# Interface mutations in a nanobody designed against the bacterial ribonuclease P protein

The target was the protein component of bacterial ribonuclease P.

Target sequence: MSEDYQGFRRLRKSWEYKRVKLMGCKYSTPHFVLLVADNVVDMSRLGVTVSRRVGNAVERNKVKRIIREFFRLNREKILDPLDYSVIARRGSAQLLSSEINLELKSLFLKTAINK

Starting nanobody, numbered sequentially like the target rather than by an antibody scheme: DVQLVESGGGLVQAGGSLRVSCAASGRTDDIIAMGWFRQAPGKEREFVAAIVVIDGETYYADSVKGRFTISRDSAKNTVYLQMNSLKPEDTAVYYCAAIDYVVPRGYIVGLSYPYWGQGTQVTVSS

Modelled complex:
């Protein structure tokens, strides 16, 4: 596996998540929130938050995996070295993966539309 | 593939109203937004309005705010543009567009629509 494939890191520490929440731009769909903030590390980072209100551990891990897979498959289109935080809301565990993908695409569309 | 078919264009007097429609067919389940663009003779195609499918959020060009309203009938996969208080400057071919892929942050949104209709002529006489 190529070392160059690792251009995408995770947010790890609670203060990193808090910074993105406080400083970032917020976009929403019915079951997800996307927060986007500048960073100083010059690489894209992803944090995923799925609270216990969304479901049991199996359900939450499924939602997390679908979100991470979406970012992995669309890495080429995520060119800006920014911090991304995705927060899943109640009801997201009951969605089909196609429905989750549709909402995630819509979140990125909202970041691009001029107001 | 997605097919977009516009209808409802025509000739209308300045100050009048007109509604254009766009019916989407084919692989419509993945559409995340639909919108309207227009092109006047000798000018570049310009954004008019868009609607986000999942929650109905709308966006308008400054030149049409307060006069035009975009709406969607999800049961028919049809988007409408209600055009009120029309001016001769609104004369153009109106194109429907749709988008179904991830739009990168920081790119020009107007070039991101992969699907287009053939257009419908709107002519506003003074």
């Amino acid at each position: 596996m190529s070392e160059d494939y690792q251009g995408f890191r995770r947010l790890r520490k609670s203060w990193e998540y808090k910074r993105v929440k406080l400083m970032g731009c917020k976009y929403s769909t019915p079951h997800f929130v996307l927060l986007v903030a500048d960073n100083v590390v010059d690489m894209s980072r992803l944090g995923v938050t799925v609270s216990r209100r969304v479901g049991n551990a199996v359900e939450r891990n499924k939602v997390k995996r679908i979100i991470r897979e979406f970012f992995r498959l669309n890495r080429e289109k995520i060119l800006d070295p920014l911090d991304y935080s995705v927060i899943a809301r109640r009801g997201s565990a009951q969605l089909l993966s196609s429905e989750i993908n549709l909402e995630l695409k819509s979140l990125f569309l909202k970041t691009a539309i001029n107001k | 593939d997605v097919q977009l078919v516009e209808s409802g264009g025509g000739l209308v007097q300045a100050g009048g109203s007109l509604r254009v429609s766009c019916a989407a067919s084919g692989r419509t389940d993945d559409i995340i937004a639909m919108g309207w663009f227009r092109q006047a003779p000798g000018k570049e195609r310009e954004f008019v309005a868009a609607i986000v499918v999942i929650d109905g959020e709308t966006y308008y060009a400054d030149s049409v705010k307060g006069r035009f309203t975009i709406s969607r009938d999800s049961a028919k996969n049809t988007v409408y543009l209600q055009m009120n208080s029309l001016k001769p400057e609104d004369t153009a071919v109106y194109y429907c567009a749709a988008i179904d892929y991830v739009v990168p942050r920081g790119y020009i949104v107007g070039l991101s629509y992969p699907y287009w209709g053939q257009g419908t002529q709107v002519t506003v006489s003074s």

All structures and binding effects described here were predicted, and none was measured.

## CDR2, CDR3 and the target's helices

The first mutant of the binder, Tyr59Arg+Val102Trp, was computed to be strongly unfavorable against the starting design, which remained the baseline. In CDR2, Tyr59 had rested on target Ile113, whereas arginine found no lasting partner. In CDR3, Val102 had nestled among target Phe70, Asn74, Lys77 and Phe108. Tryptophan reached target Ile78 and Lys105 but left Phe70. The binder shifted and lost the backbone hydrogen bond from its Asp100 to target Lys105, suggesting that the indole was too bulky for the site.

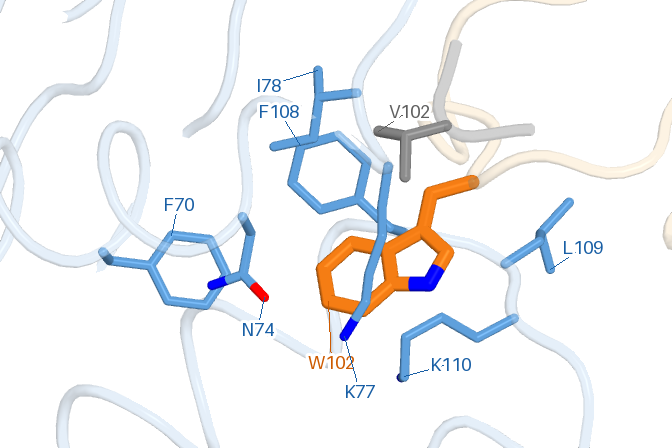
Val102Trp near target Phe70, Asn74, Lys77, Ile78 and Phe108, with the old binder laid onto the new pose (old side chain gray, new one orange, target residues blue). In every panel, a dashed line is a polar contact in that particular model; the text follows the consensus of the predictions, so the two can differ.

Asp55Val+Arg105Lys was also computed to be strongly unfavorable, and no reliable binding arrangement emerged. CDR2 Asp55 had formed a salt bridge with target Lys110, which valine cannot make. CDR3 Arg105 had paired with target Asp80 and lain against Leu82 and Thr111. Lysine preserved that charge, making the lost acid the likelier cause.

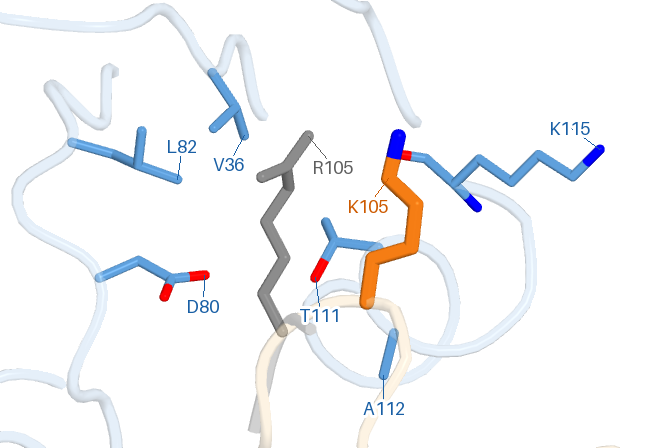
Arg105Lys with target Asp80, Leu82 and Thr111.

For Tyr59His+Asp100Glu+Tyr107His, the computed effect was unfavorable. His59 retained target Ile113 and added a hydrogen bond to Asn114. In CDR3, however, Glu100 lost the backbone bond to target Lys105, and His107 gave up the tyrosine's faint contact with target Leu79 and Ala112. The binder moved, drawing its Val102 away from target Phe70, Asn74 and Lys77, which probably outweighed the new bond.

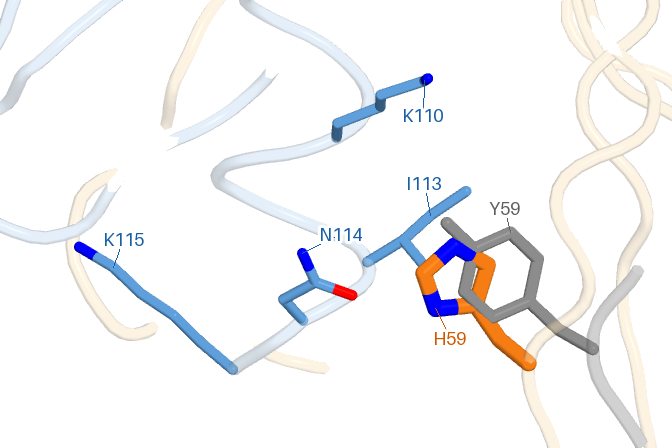
Tyr59His beside target Ile113 and Asn114.

Asp30Leu+Ile54Ser was computed to be highly unfavorable and could not be placed on the target with confidence. CDR1 Asp30 had only grazed target Leu102, while CDR2 Ile54 had leaned on target Pro30 and Glu103. A small, polar serine may have removed needed nonpolar surface there.

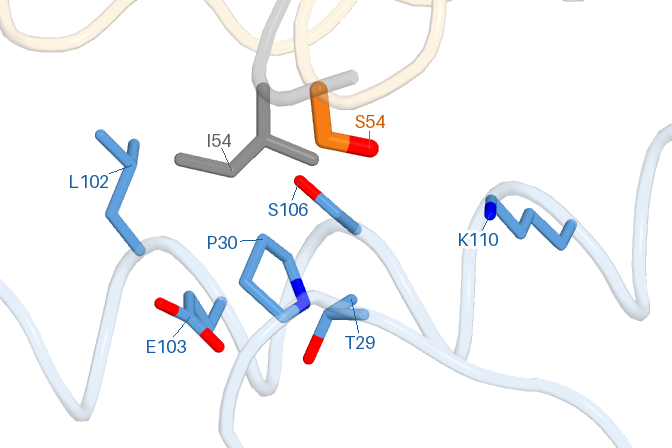
Ile54Ser near target Pro30, Leu102 and Glu103.

The prediction for Ile31Val+Asp55Thr was likewise strongly unfavorable, with no dependable model of the complex. CDR1 Ile31 had been marginal, just reaching target Leu102. Threonine at 55 could offer a hydrogen bond but no charge, so suspicion again fell on the missing salt bridge to target Lys110.

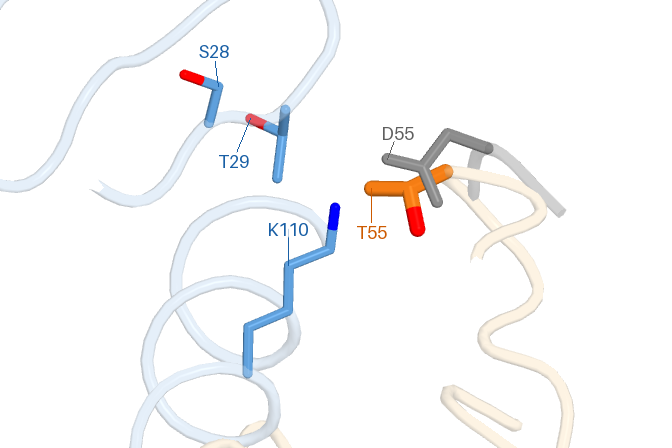
Asp55Thr near target Ser28, Thr29 and Lys110, with the mutant laid onto the earlier design's pose.

Asp100Glu+Tyr107Ser was computed to be unfavorable. Neither new residue held a stable contact, the backbone bond to target Lys105 disappeared, and the binder's Val102 again slid away from target Phe70, Asn74 and Lys77. The resemblance to the earlier Glu100 mutant suggested that lengthening this acid disturbed CDR3, although both mutants also lacked Tyr107.

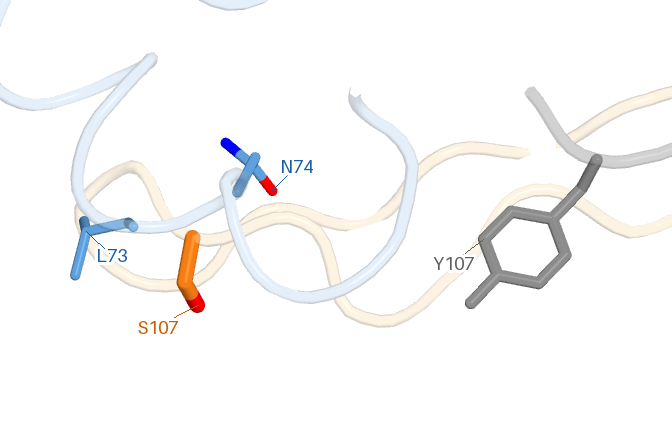
Tyr107Ser with target Leu73 and Asn74, with the old binder laid onto the new pose.

Together, Glu57His+Asp100Gly+Val102Leu were computed to be strongly unfavorable. In CDR2, His57 reduced a salt bridge with target Lys110 to a hydrogen bond, while Gly100 scarcely reached target Lys105. Leu102 kept target Phe70 and Asn74 but exchanged Lys77 and Phe108 for Ile78 and Lys105. The neighboring Val103 also lost target Leu109 and Ala112. A more flexible loop and a larger anchor may both have unseated CDR3.

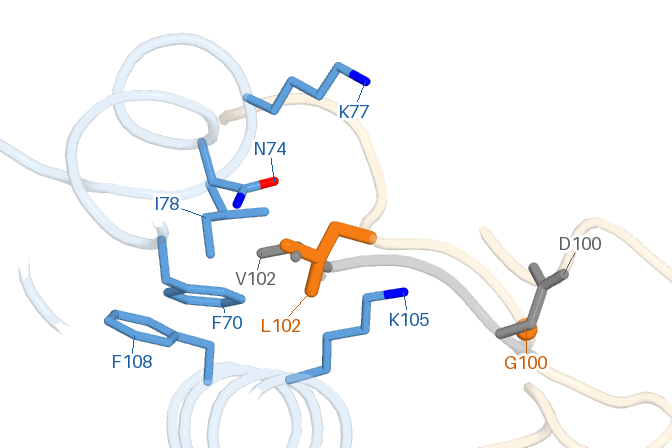
Val102Leu and Asp100Gly among target Phe70, Asn74, Lys77, Ile78, Lys105 and Phe108.

## CDR1, CDR2 and the rim of the site

Asp30Ser+Tyr107Ile was computed to be roughly neutral and was not carried forward. Ser30 brushed target Leu102 as the aspartate had, Ile107 stayed loosely beside target Leu79, and the binder's Val102 added contact with target Lys105. Both mutated positions appeared peripheral, with neither the acid nor the aromatic ring essential.

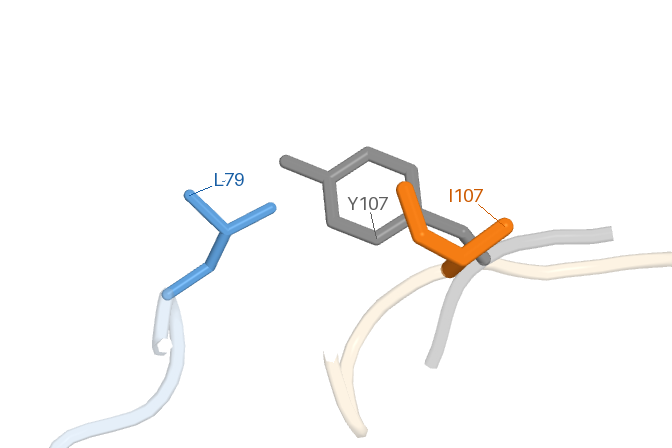
Tyr107Ile beside target Leu79.

With Ile32Trp+Tyr107Trp, the computed outcome was highly unfavorable, and the binder's placement became uncertain. CDR1 Ile32 had fitted against Leu102, Lys105 and Leu109 on a target helix. Tryptophan probably overfilled that space, though the larger ring at the loosely engaged position 107 could have contributed.

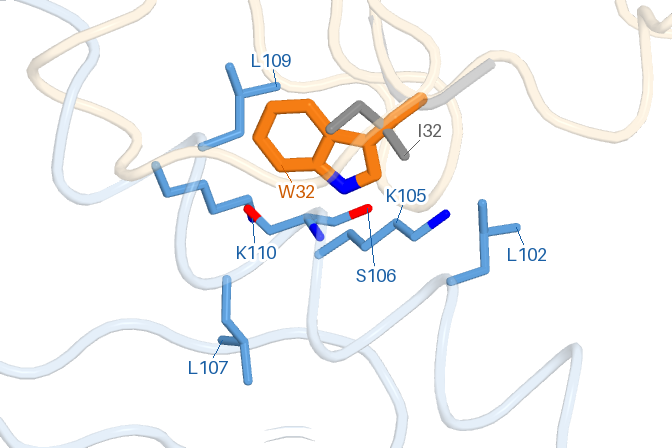
Ile32Trp near target Leu102, Lys105, Ser106 and Leu109, with the mutant laid onto the earlier design's pose.

Ala33Pro+Tyr107Asp was computed to be unfavorable. In CDR1, Pro33 met target Leu109 more fully than alanine had, but the binder's Ile32 traded target Leu102 for Ser106. Asp107 made no persistent contact, and the binder's Arg105 lost its salt bridge to target Asp80. The added acid may have competed for the arginine, or the proline may have distorted CDR1.

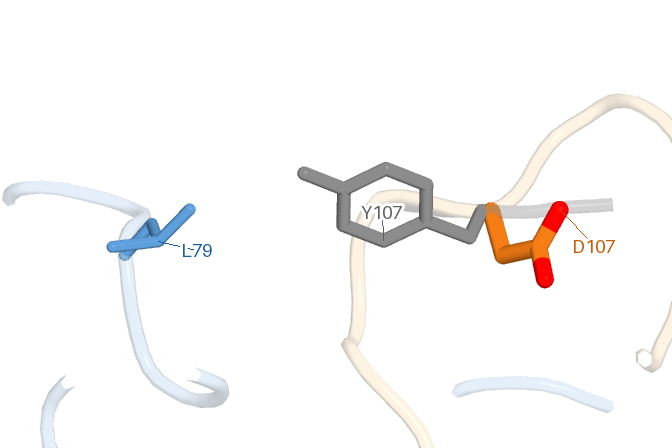
Tyr107Asp near target Leu79.

Asp55Glu+Tyr59Phe was computed to be strongly unfavorable, yielding no trustworthy arrangement. Both mutations were conservative, retaining the charge that had faced target Lys110 and the ring that had covered Ile113. The salt bridge may depend on aspartate's shorter reach, or the tyrosine hydroxyl may matter in a way the contacts did not reveal.

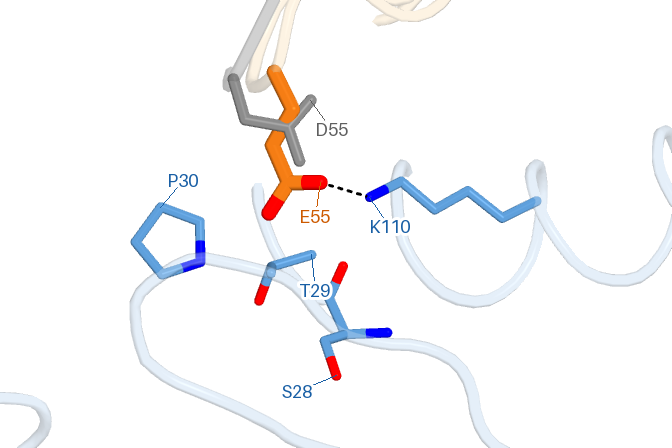
Asp55Glu near target Ser28, Thr29, Pro30 and Lys110.

Ile32Val+Ile54Val was computed to be favorable and became the baseline. Val32 preserved the contacts with target Leu102, Lys105 and Leu109 and added Ser106. Val54 stayed on target Glu103 while exchanging Pro30 for Leu102. Shortening these branched side chains plausibly let CDR1 and CDR2 settle closer to the helix while remaining nonpolar, unlike the earlier serine at 54. Their separate contributions were not resolved.

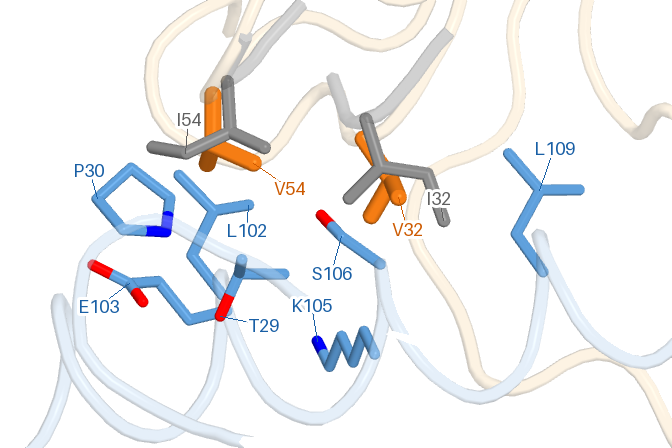
Ile32Val and Ile54Val with target Pro30, Leu102, Glu103, Lys105, Ser106 and Leu109.

## CDR3 and the acidic residues of CDR2

Against this new baseline, Asp29Phe+Pro104Arg was computed to be unfavorable. In CDR1, Phe29 only skimmed target Leu102, like the aspartate before it. In CDR3, Arg104 kept the proline's contact with target Lys77, and the binder's Ile99 and Val102 even gained contacts, so the contacts did not explain the result. Lost loop rigidity or a positive charge beside that lysine might have been responsible.

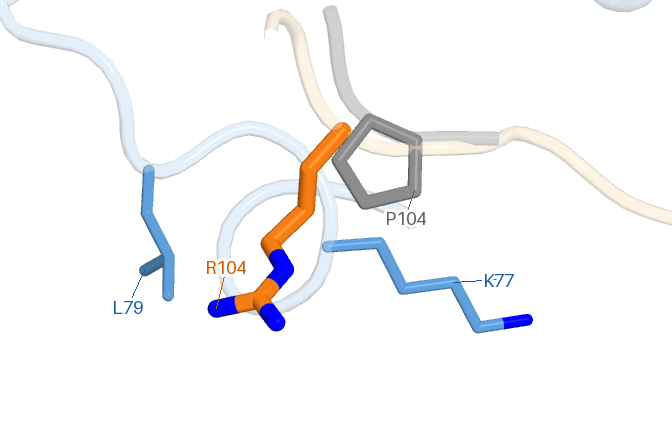
Pro104Arg beside target Lys77 and Leu79.

The calculation found Asp55Ser+Glu57Val strongly unfavorable and gave no convincing complex. Both acids had formed salt bridges with target Lys110, and Asp55 had also rested on target Pro30. Neutralizing them left the lysine without its countercharges, which probably removed the main attachment of CDR2.

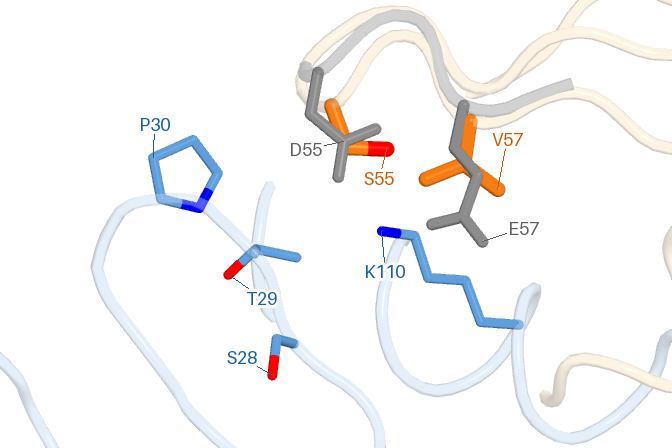
Asp55Ser and Glu57Val near target Pro30 and Lys110, with the mutant laid onto the earlier design's pose.

Asp100Glu+Gly106Ser was computed to be highly unfavorable too, with no secure placement of the binder. Glutamate at 100 had twice accompanied loss of the backbone bond to target Lys105. Gly106 had lain lightly against target Ala112, and a side chain there may have further strained CDR3 by restricting its backbone.

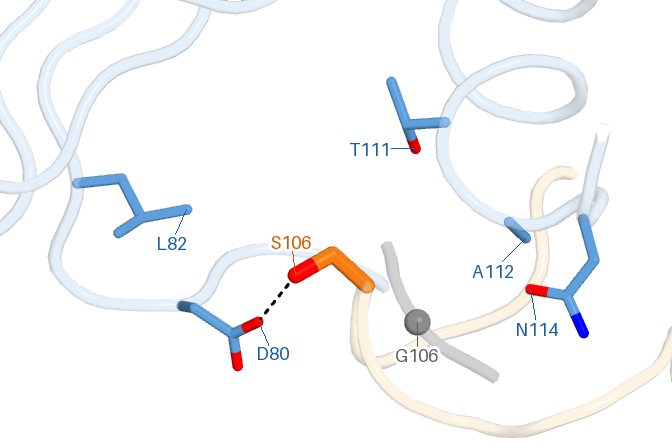
Gly106Ser near target Asp80, Leu82, Thr111 and Ala112.

An unfavorable effect was computed for Val52Asp+Tyr107Leu. CDR2 Val52 had made nonpolar contact with target Lys110. Aspartate instead formed a salt bridge with it, hydrogen-bonded to target Ser106 and touched Leu109, while Leu107 remained marginal near target Ala112. However, the binder's Val32 lost target Leu109, and Asp55 and Glu57 lost their packing against target Pro30 and Lys110, respectively. Burying another acid in this cluster may have cost more than its bonds returned.

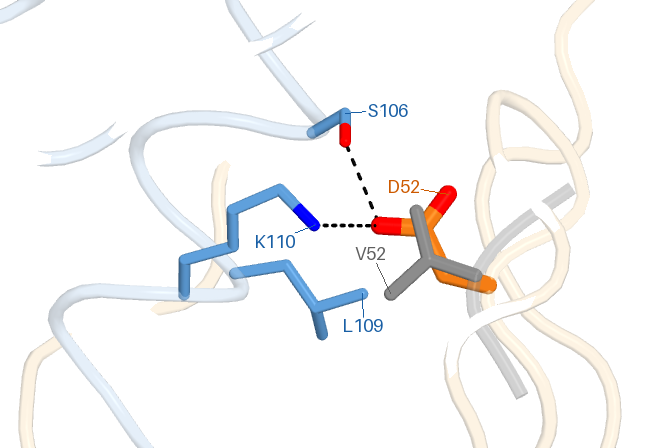
Val52Asp with target Ser106, Leu109 and Lys110.

Asp29Phe+Asp30Ser+Arg105Pro was computed to be favorable and replaced the baseline. The CDR1 positions remained at the fringe, near target Leu102. Arg105, which in the outgoing baseline had contacted only target Leu82, gave way to a proline seated against target Ile78, Tyr84 and Phe108. A compact residue apparently suited this largely nonpolar patch. Position 105 was the likeliest source of the gain, though no mutant isolated it.

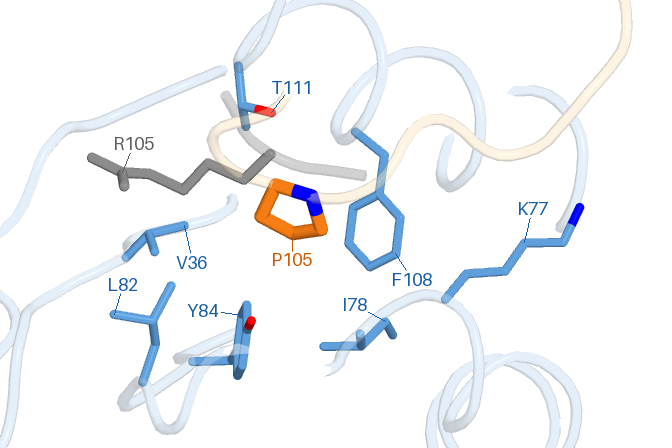
Arg105Pro among target Ile78, Leu82, Tyr84 and Phe108.

Pro105Ser+Ile108Ser, both in CDR3, was computed to be favorable and was carried forward. Ser105 stayed against target Tyr84 and Phe108, hydrogen-bonded to Tyr84, and formed backbone-to-backbone hydrogen bonds with target Lys77 and Leu79. Serine supplies a hydroxyl and a backbone NH, both absent from proline, which probably allowed this pairing. Position 108 remained peripheral, moving from target Ala112 toward Asp80. The binder's Gly106 gained a backbone bond to target Lys115, while its Pro104 and Ala33 settled against target Leu79 and Leu109, respectively.

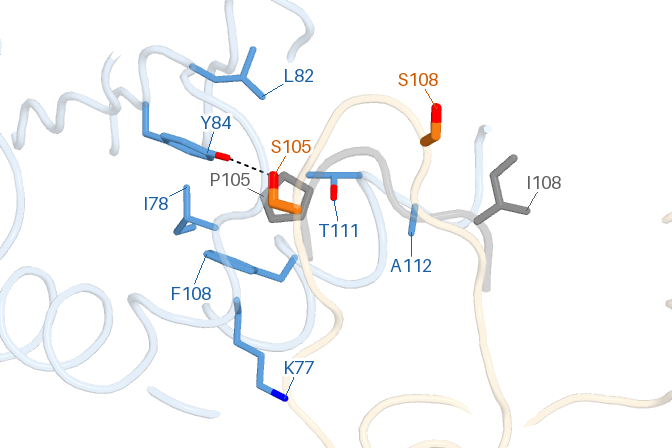
Pro105Ser and Ile108Ser with target Lys77, Ile78, Tyr84, Phe108 and Ala112.

## The complex and the preferences of the site

This last mutant was the best design overall, computed to be far more favorable than the start and to have a confidently modelled interface. It carried Asp29Phe+Asp30Ser+Ile32Val+Ile54Val+Arg105Ser+Ile108Ser.

Final sequence: DVQLVESGGGLVQAGGSLRVSCAASGRTFSIVAMGWFRQAPGKEREFVAAIVVVDGETYYADSVKGRFTISRDSAKNTVYLQMNSLKPEDTAVYYCAAIDYVVPSGYSVGLSYPYWGQGTQVTVSS

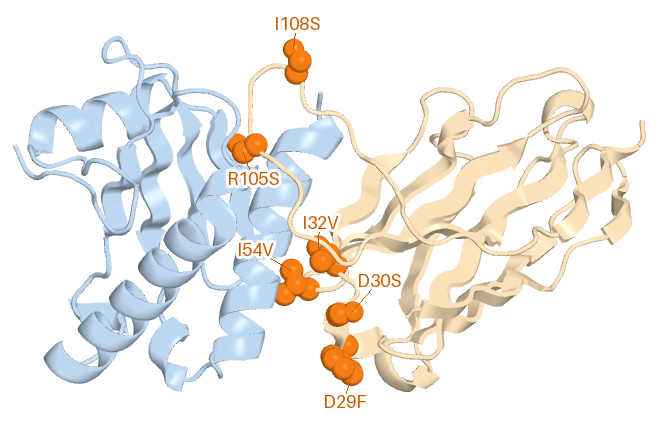
The whole final complex, with the target pale blue, the binder pale orange and the side chains that differ from the start as orange spheres.

Because every mutant combined mutations, the preferences of individual positions remained inferences. Along the target helix running through Leu102 and Ile113, the predictions favored compact nonpolar side chains: valine at binder position 32 against target Lys105, Ser106 and Leu109, and valine at 54 between target Glu103 and Pro30. Target Lys110 was best served by the binder's Asp55 and Glu57, with a nonpolar Val52 alongside, and target Ile113 by Tyr59.

In CDR3, the predictions favored valine at 102, among target Phe70, Asn74, Lys77 and Phe108. They also favored a small residue at 105, ideally a serine able to bond with target Tyr84 and the backbone of Lys77 and Leu79. Asp100, Pro104 and Gly106 appeared worth keeping, perhaps for the shape they gave the loop. Binder positions 29, 30 and 108 lay at the margin and accepted some change, as did 107, although its tyrosine ultimately engaged target Asp80 and Leu82.

The changes the predictions disfavored were larger side chains at binder positions 32 and 102, serine at 54, an extra acid at 52, arginine at 104, and every tested replacement of Asp55 or Asp100, including glutamate.